Fitting a minibinder to a bacterial PDZ domain protein

The surface this binder covers is a patchwork of helices, loops and a short strand, with exposed nonpolar side chains among charged ones. It belongs to a PDZ domain-containing protein from a Gammaproteobacteria bacterium, and the binder is a 64-residue miniprotein. All structures and binding effects here are computational predictions, not measurements.

Target sequence: MGDRLDVVELNESFNVFLPLSAVWERLRLPFESSAGRCRVPGFPSIDGDPGCLLLVEDDEPQKRLAGTKADQPCAGTRIDIEIGPANASGWPTRLSLAQSGFEAPLADLPDFLNAHWRRIVADFRLYVEHGVTAPPAAWRASLGATTRETPTGLAVRDVEPEAYADCCGMQEDDILLTLAGVRILDTAELWTVLSMLAPGDLATATWVREGAVLESESILGGY

Starting binder: MEIKVSVIVPYDDAILTINQTFDEVKQSEVVKWKSVDVENLDGGEGAGHPPRLARITYVFEEKN

In silico complex, binder last:
């Protein structure tokens, strides 16, 4: 029973609102000295640099960048990035991101790996869409509310009086759309954006209430 | 017989900890690996901050 090994593949696809060539240029920027290695932001690395080291095995300009993750955690897994036009107009860019080759014991923890994956995707997407890397987790800034993922988006819950969300005018069941100019689709993306901010920062948020888009800004607090 | 062991680690250290334990158990003449589980202890959606602590629970079986 416990000695059967399963192969796990984690994948996500999303649109990047940049031209194909711009997305490709961004993927190529973290290359190290033409040694067939690059940094892939969002993937954790024990050596402390933003992004993991990838030993590049497939490099198809404006189509595919893939290879073996060279560093811990999860060294030896394969990372595969494919891009292409999202439709006949060639814009926006469609991106597929995958990591595979997990073995026991991690292959036996799919829920944990999926939670870990969502954080990776949020950080990677931030880099590809905005050109910035999330710092090591120093979760200092707080929304001033809890959230719940729903089919319609990330719902605001448990608003703390006089904290950021309250001061902005957010209420329970509002659907958060953006924070600091970055669109927020789930809790992992919210946490990625908050990790780039500090208590005392002025931040703008947008949200939906009863079909109306609302916007405000206020000062972020801490945890 | 089965032996159940739990440890608490920083959430971001869980993968390395699990893999290290698996490698050690693989070399053991006393126990063999049966299963592992990970529980988020501090953080997540209801807490308003990312996961910070994890409880890892291993189940081992004694070798005959």
């Amino acid at each position: 029973m416990g000695d059967r090994l399963d192969v796990v593949e984690l994948n996500e696809s999303f649109n990047v609102f940049l031209p194909l060539s711009a997305v490709w240029e961004r993927l190529r920027l973290p290359f190290e000295s033409s040694a067939g290695r690059c940094r892939v932001p969002g993937f954790p690395s024990i050596d402390g640099d933003p992004g993991c080291l990838l030993l590049v095995e497939d490099d198809e300009p404006q189509k595919r960048l893939a290879g073996t993750k060279a560093d811990q955690p999860c060294a030896g897994t394969r990372i595969d990035i494919e891009i292409g036009p999202a439709n006949a107009s060639g814009w926006p860019t469609r991106l597929s991101l995958a990591q595979s080759g997990f073995e026991a014991p991690l292959a036996d923890l799919p829920d944990f790996l999926n939670a870990h994956w969502r954080r990776i995707v949020a950080d990677f997407r931030l880099y590809v869409e905005h050109g910035v890397t999330a710092p090591p987790a120093a979760w200092r800034a707080s929304l001033g509310a809890t959230t719940r993922e729903t089919p319609t988006g990330l719902a605001v819950r448990d608003v703390e009086p006089e904290a950021y969300a309250d001061c902005c005018g957010m209420q329970e069941d509002d659907i958060l759309l953006t924070l600091a100019g970055v669109r927020i689709l789930d809790t992992a993306e919210l946490w990625t954006v908050l990790s780039m901010l500090a208590p005392g920062d002025l931040a703008t948020a947008t949200w939906v209430r009863e079909g109306a888009v609302l916007e405000s800004e206020s000062i972020l607090g801490g945890y | 017989m089965e032996i159940k062991v739990s440890v608490i680690v920083p959430y971001d250290d869980a993968i390395l900890t699990i893999n290290q334990t698996f490698d050690e158990v693989k070399q053991s003449e006393v126990v063999k690996w049966k299963s592992v589980d990970v529980e988020n202890l501090d953080g997540g959606e209801g807490a308003g901050h990312p996961p910070r602590l994890a409880r890892i629970t291993y189940v081992f079986e004694e070798k005959n």

Each round makes substitutions in the best design so far and is compared with it.

Q: What does F22R+D37I do in the binder's first helix and second strand?

A: Computed binding goes down. Phe22 lies against target Ala104 and Pro105. Arg22 keeps the proline contact, adds a salt bridge to target Glu103 and hydrogen bonds to Ala104's backbone. Position 37 only grazes the target either way. Losing the aromatic ring may outweigh the new polar contacts, though either substitution could be responsible.

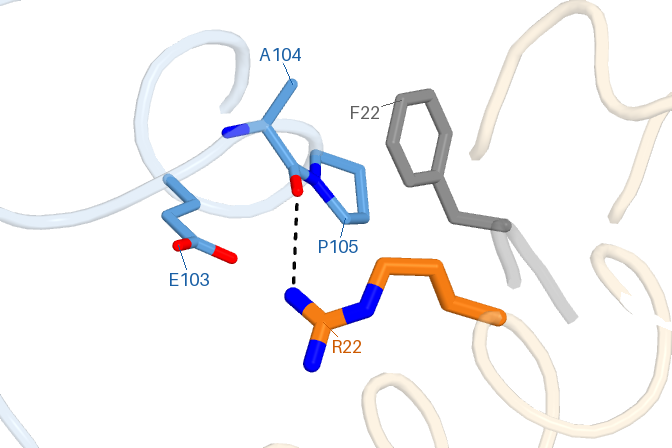
F22R beside target Glu103, Ala104 and Pro105, with the old side chain gray, the new one orange and target residues blue. The close-ups each come from a single predicted structure, whose polar contacts are dashed; the text counts only contacts that most of the models share.

Q: How about I18S, one helical turn earlier?

A: It is predicted to be strongly deleterious. Ile18 rests on target Pro105, while the serine variant cannot be placed reliably. Serine may be too small to fill this nonpolar spot.

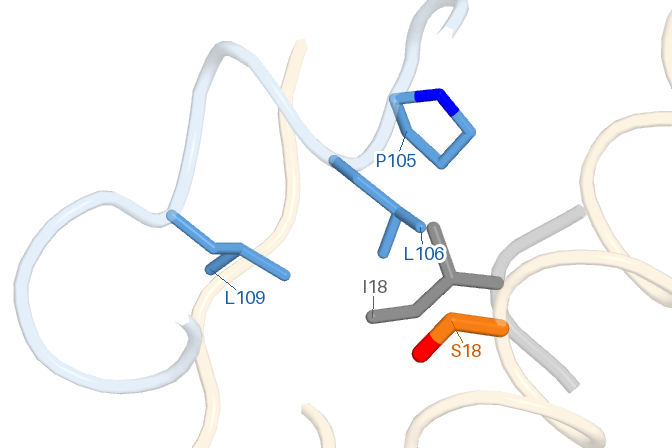
I18S near target Pro105, Leu106 and Leu109.

Q: What happens with E45R+G46Y in the binder's loop?

A: Computed binding drops sharply. Glu45 touches target Thr187 and hydrogen bonds to the backbone of target Glu149, despite their like charges. Gly46 skims target Thr146. The variant's position is uncertain, so lost hydrogen bonding and reduced loop flexibility are only possible explanations.

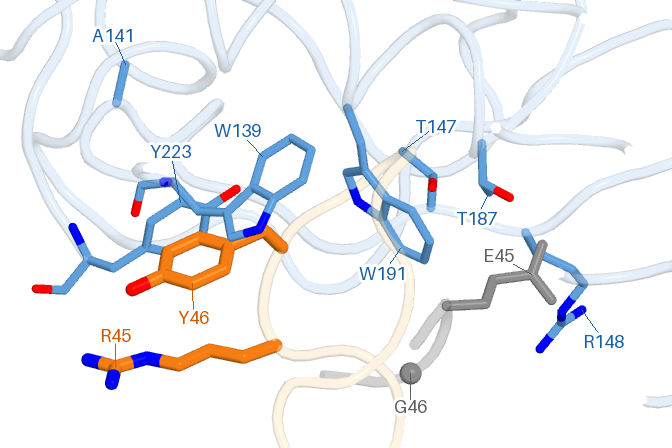
E45R+G46Y laid onto the earlier design's pose, near target Trp139, Thr147, Arg148 and Thr187.

Q: And I15H, back in the helix?

A: It is expected to reduce affinity greatly. Ile15 nestles among target Pro73, Cys74, Leu106, Phe112 and His116. With histidine, no dependable binding arrangement emerges. A flat, polar ring probably suits this largely hydrophobic pocket poorly.

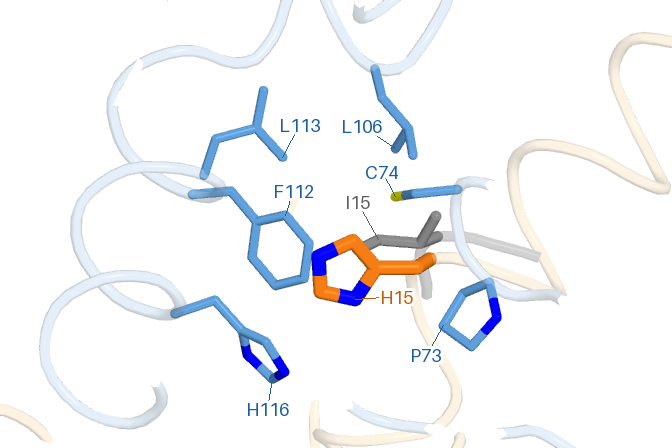
I15H among target Pro73, Cys74, Leu106, Phe112 and His116.

Q: What does the helix pair N19L+F22Y do?

A: The predicted effect is positive, and this becomes the best design so far. The partners stay the same: target Leu106 for position 19, and target Ala104 and Pro105 for position 22. Leucine plausibly matches its greasy neighbor better than asparagine does, while tyrosine preserves the ring. Their contributions cannot be separated.

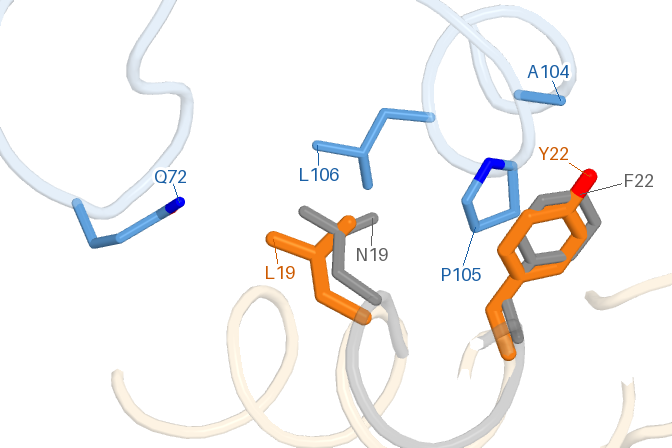
N19L+F22Y beside target Gln72, Ala104, Pro105 and Leu106.

Q: What about Y22W+P50L, spanning helix and loop?

A: The pair is predicted to weaken binding considerably. Trp22 keeps tyrosine's partners, but Leu50 trades proline's contact with target Trp139 for Arg119, retaining Trp191. The binder shifts, and its Pro51 leaves target Trp191. The rigid proline may help seat the loop, although the bulkier ring at 22 could also matter.

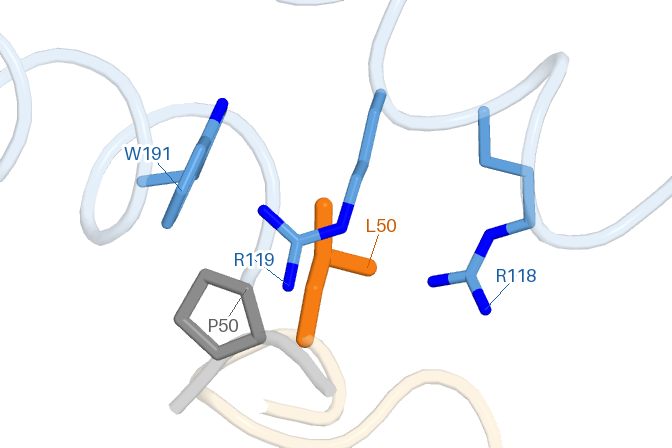
P50L near target Arg118, Arg119 and Trp191, with the old binder laid onto the new pose.

Q: How does the helix respond to A14P+L19Y?

A: Computed binding falls steeply. Pro14 touches target Phe112 as alanine does, and Tyr19 reaches beyond target Leu106 to Gln72, Cys74 and Pro105. Yet binder Tyr11 loses target Phe112, and binder Val38 loses target Leu109. Proline lacks the backbone NH that helices use, so distortion is one plausible cause.

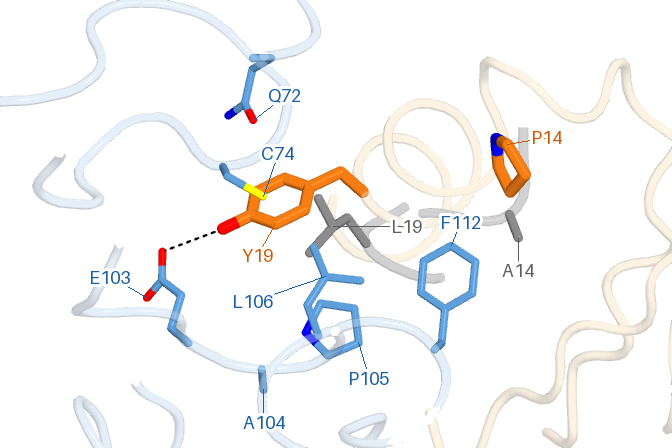
A14P+L19Y near target Gln72, Cys74, Pro105, Leu106 and Phe112.

Q: What comes of L19K+A47S, in helix and loop?

A: It is predicted to be neutral and is not kept. Lys19 gives up leucine's contact with target Leu106 and just brushes Gln72. Position 47 skims target Thr146 as either alanine or serine. This suggests leucine at 19 is not essential.

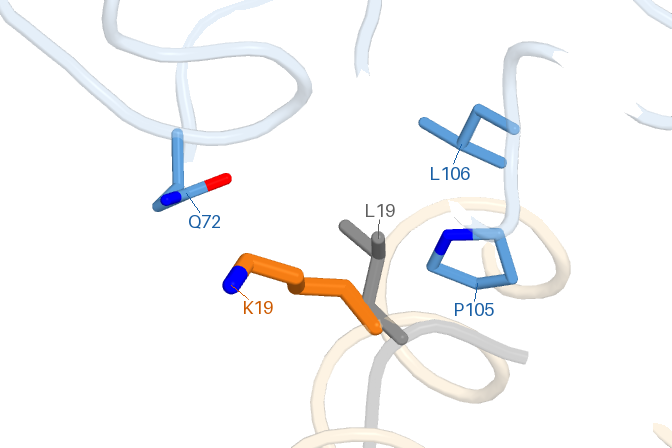
L19K near target Gln72, Pro105 and Leu106.

Q: What does a charge reversal in the helix, D23R, do?

A: It is expected to enhance affinity and is carried forward. Asp23 has no stable partner, whereas Arg23 forms a salt bridge with target Glu103. Binder Lys26 also pairs with target Asp3. A long, positive side chain appears to suit this acidic edge better than a short, negative one.

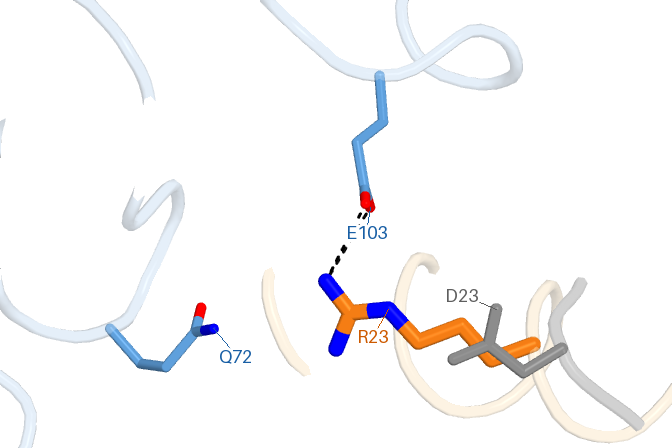
D23R beside target Gln72 and Glu103.

Q: What about K26H+V38M, in helix and strand?

A: The predicted effect is strongly negative. His26 loses lysine's salt bridge to target Asp3, probably because histidine is shorter and mostly uncharged. Met38 keeps valine's contact with target Phe112 but drops Leu109, and binder Ile15 loses target Leu106. Either substitution could drive the decline.

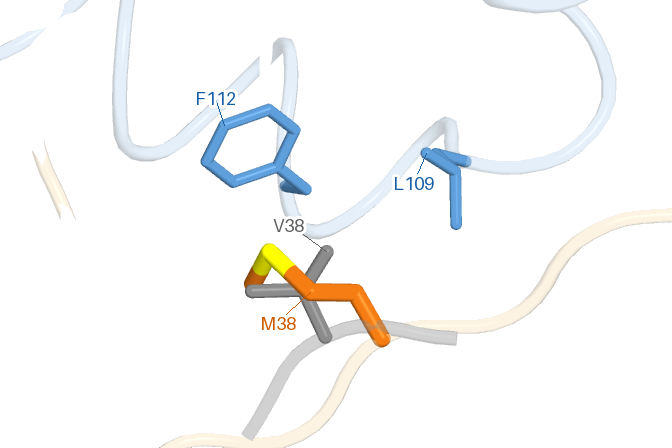
V38M beside target Leu109 and Phe112.

Q: How does A47L fare in the loop?

A: Computed binding goes down a long way. In the best design so far, Ala47's backbone hydrogen bonds to target Trp191. Leu47 instead presses against target Thr187 and Trp191, while binder Pro51 loses that tryptophan. The larger side chain seems to displace useful contacts.

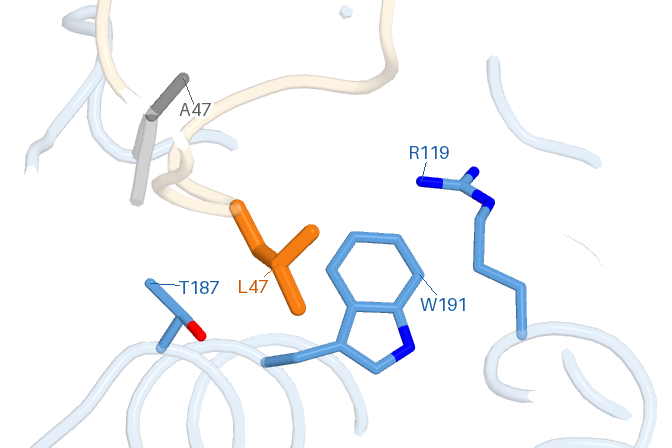
A47L near target Arg119, Thr187 and Trp191, with the old binder laid onto the new pose.

Q: What happens with A14V+I18T in the helix?

A: The pair is predicted to strengthen binding and becomes the best design so far. Val14 offers target Phe112 more nonpolar surface than alanine. Ile18 by now only grazes target Pro105 and Leu109, as does Thr18. Binder Val36 gains a backbone hydrogen bond to target Asp108, while binder Val38 leaves Phe112. Threonine may be tolerated because it keeps a branch that serine lacks, but the surrounding design has changed too, and neither substitution is tested alone.

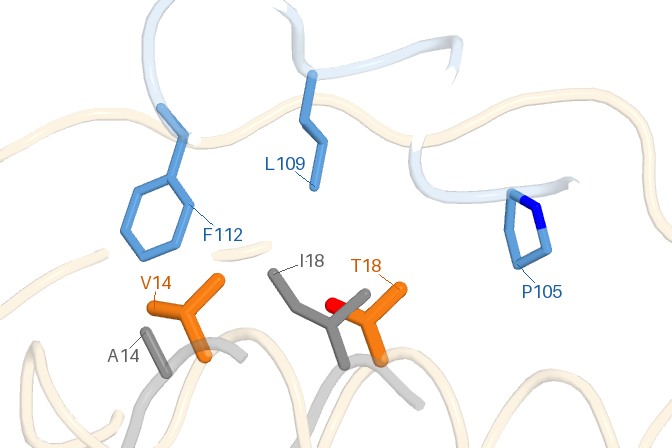
A14V+I18T near target Pro105, Leu109 and Phe112.

Q: And R23H, further along the helix?

A: It is predicted to be highly deleterious. Arg23 pairs with target Glu103, while the histidine variant has no trustworthy placement. Together with the aspartate result, this suggests that position 23 benefits from reach and positive charge.

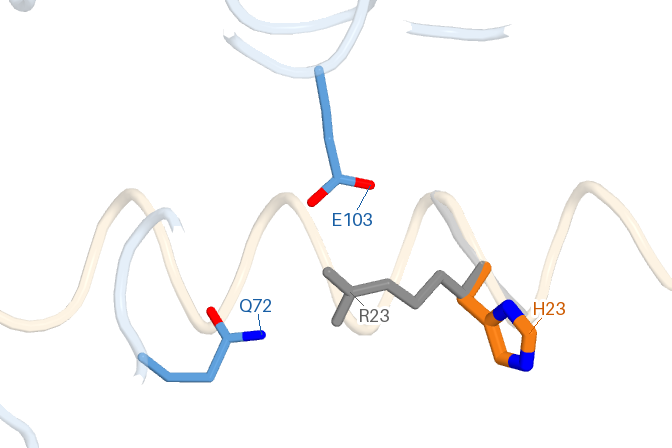
R23H laid onto the earlier design's pose, near target Gln72 and Glu103.

Q: What does P50S do in the loop?

A: It is expected to reduce affinity substantially. Pro50 sits against target Trp139 and Trp191, but Ser50 merely brushes target Tyr223. The binder moves, and its Glu45 loses target Arg148 and the hydrogen bond to Glu149. Like the leucine variant, this points to proline's ring as a support for the loop.

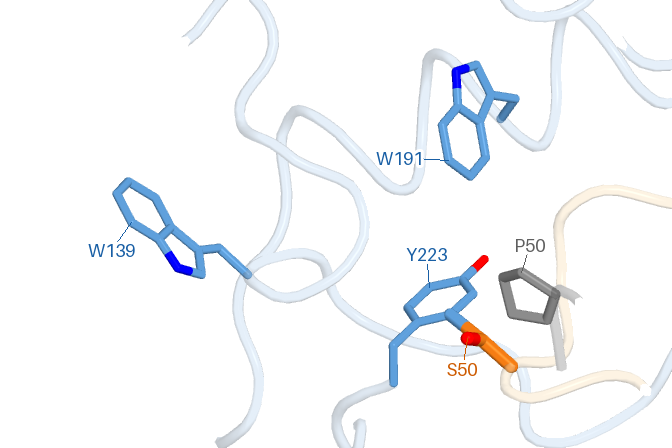
P50S near target Trp139, Trp191 and Tyr223.

Q: What about Y11W+V36F, in helix and strand?

A: Computed binding goes down markedly. Trp11 meets target Phe112 just as tyrosine does. Phe36 keeps target Leu109 and gains Pro105, but loses valine's contact and backbone hydrogen bond with Asp108. Extra bulk may push the strand away, though Trp11 could share the responsibility.

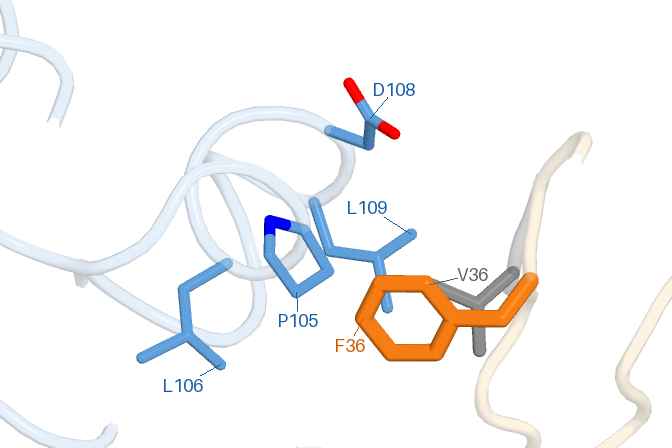
V36F near target Pro105, Leu106, Asp108 and Leu109.

The best design overall carries A14V+I18T+N19L+F22Y+D23R. Its interface is confidently modelled, and it is predicted to bind much more strongly than the starting design.

Final binder: MEIKVSVIVPYDDVILTTLQTYREVKQSEVVKWKSVDVENLDGGEGAGHPPRLARITYVFEEKN

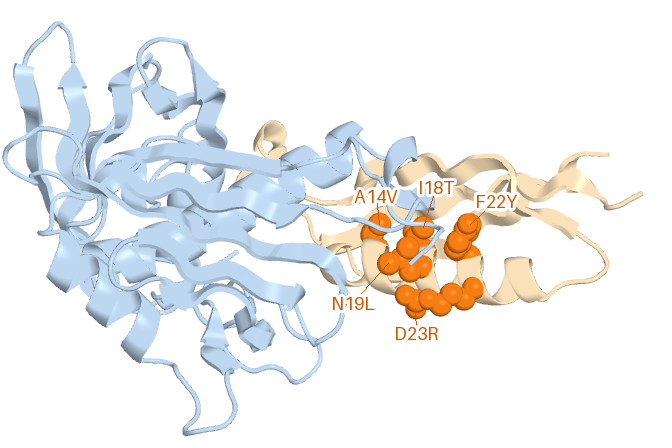
The final complex, with the target pale blue, the binder pale orange and side chains that differ from the start as orange spheres.

For this target, the predictions favor a nonpolar helix face with charged edges. Binder Ile15 fills the central pocket, Tyr11 and Val14 cover target Phe112, and Leu19 and Tyr22 lie over target Pro105. Position 19 appears to have some latitude. Long, positive side chains at binder positions 23 and 26 match target Glu103 and Asp3, while binder Asp12 pairs with target Arg119.

They also favor compact valines at binder positions 36 and 38 against target Leu109, a small residue at 47, and prolines at 50 and 51 against target Trp191, with binder Glu45 hydrogen bonding to the backbone of target Glu149. The clearest things to avoid are histidine at 15 or 23, serine at 18 or 50, and leucine at 47. Proline within the helix and added bulk on the strand also look risky, although both appear only in paired substitutions.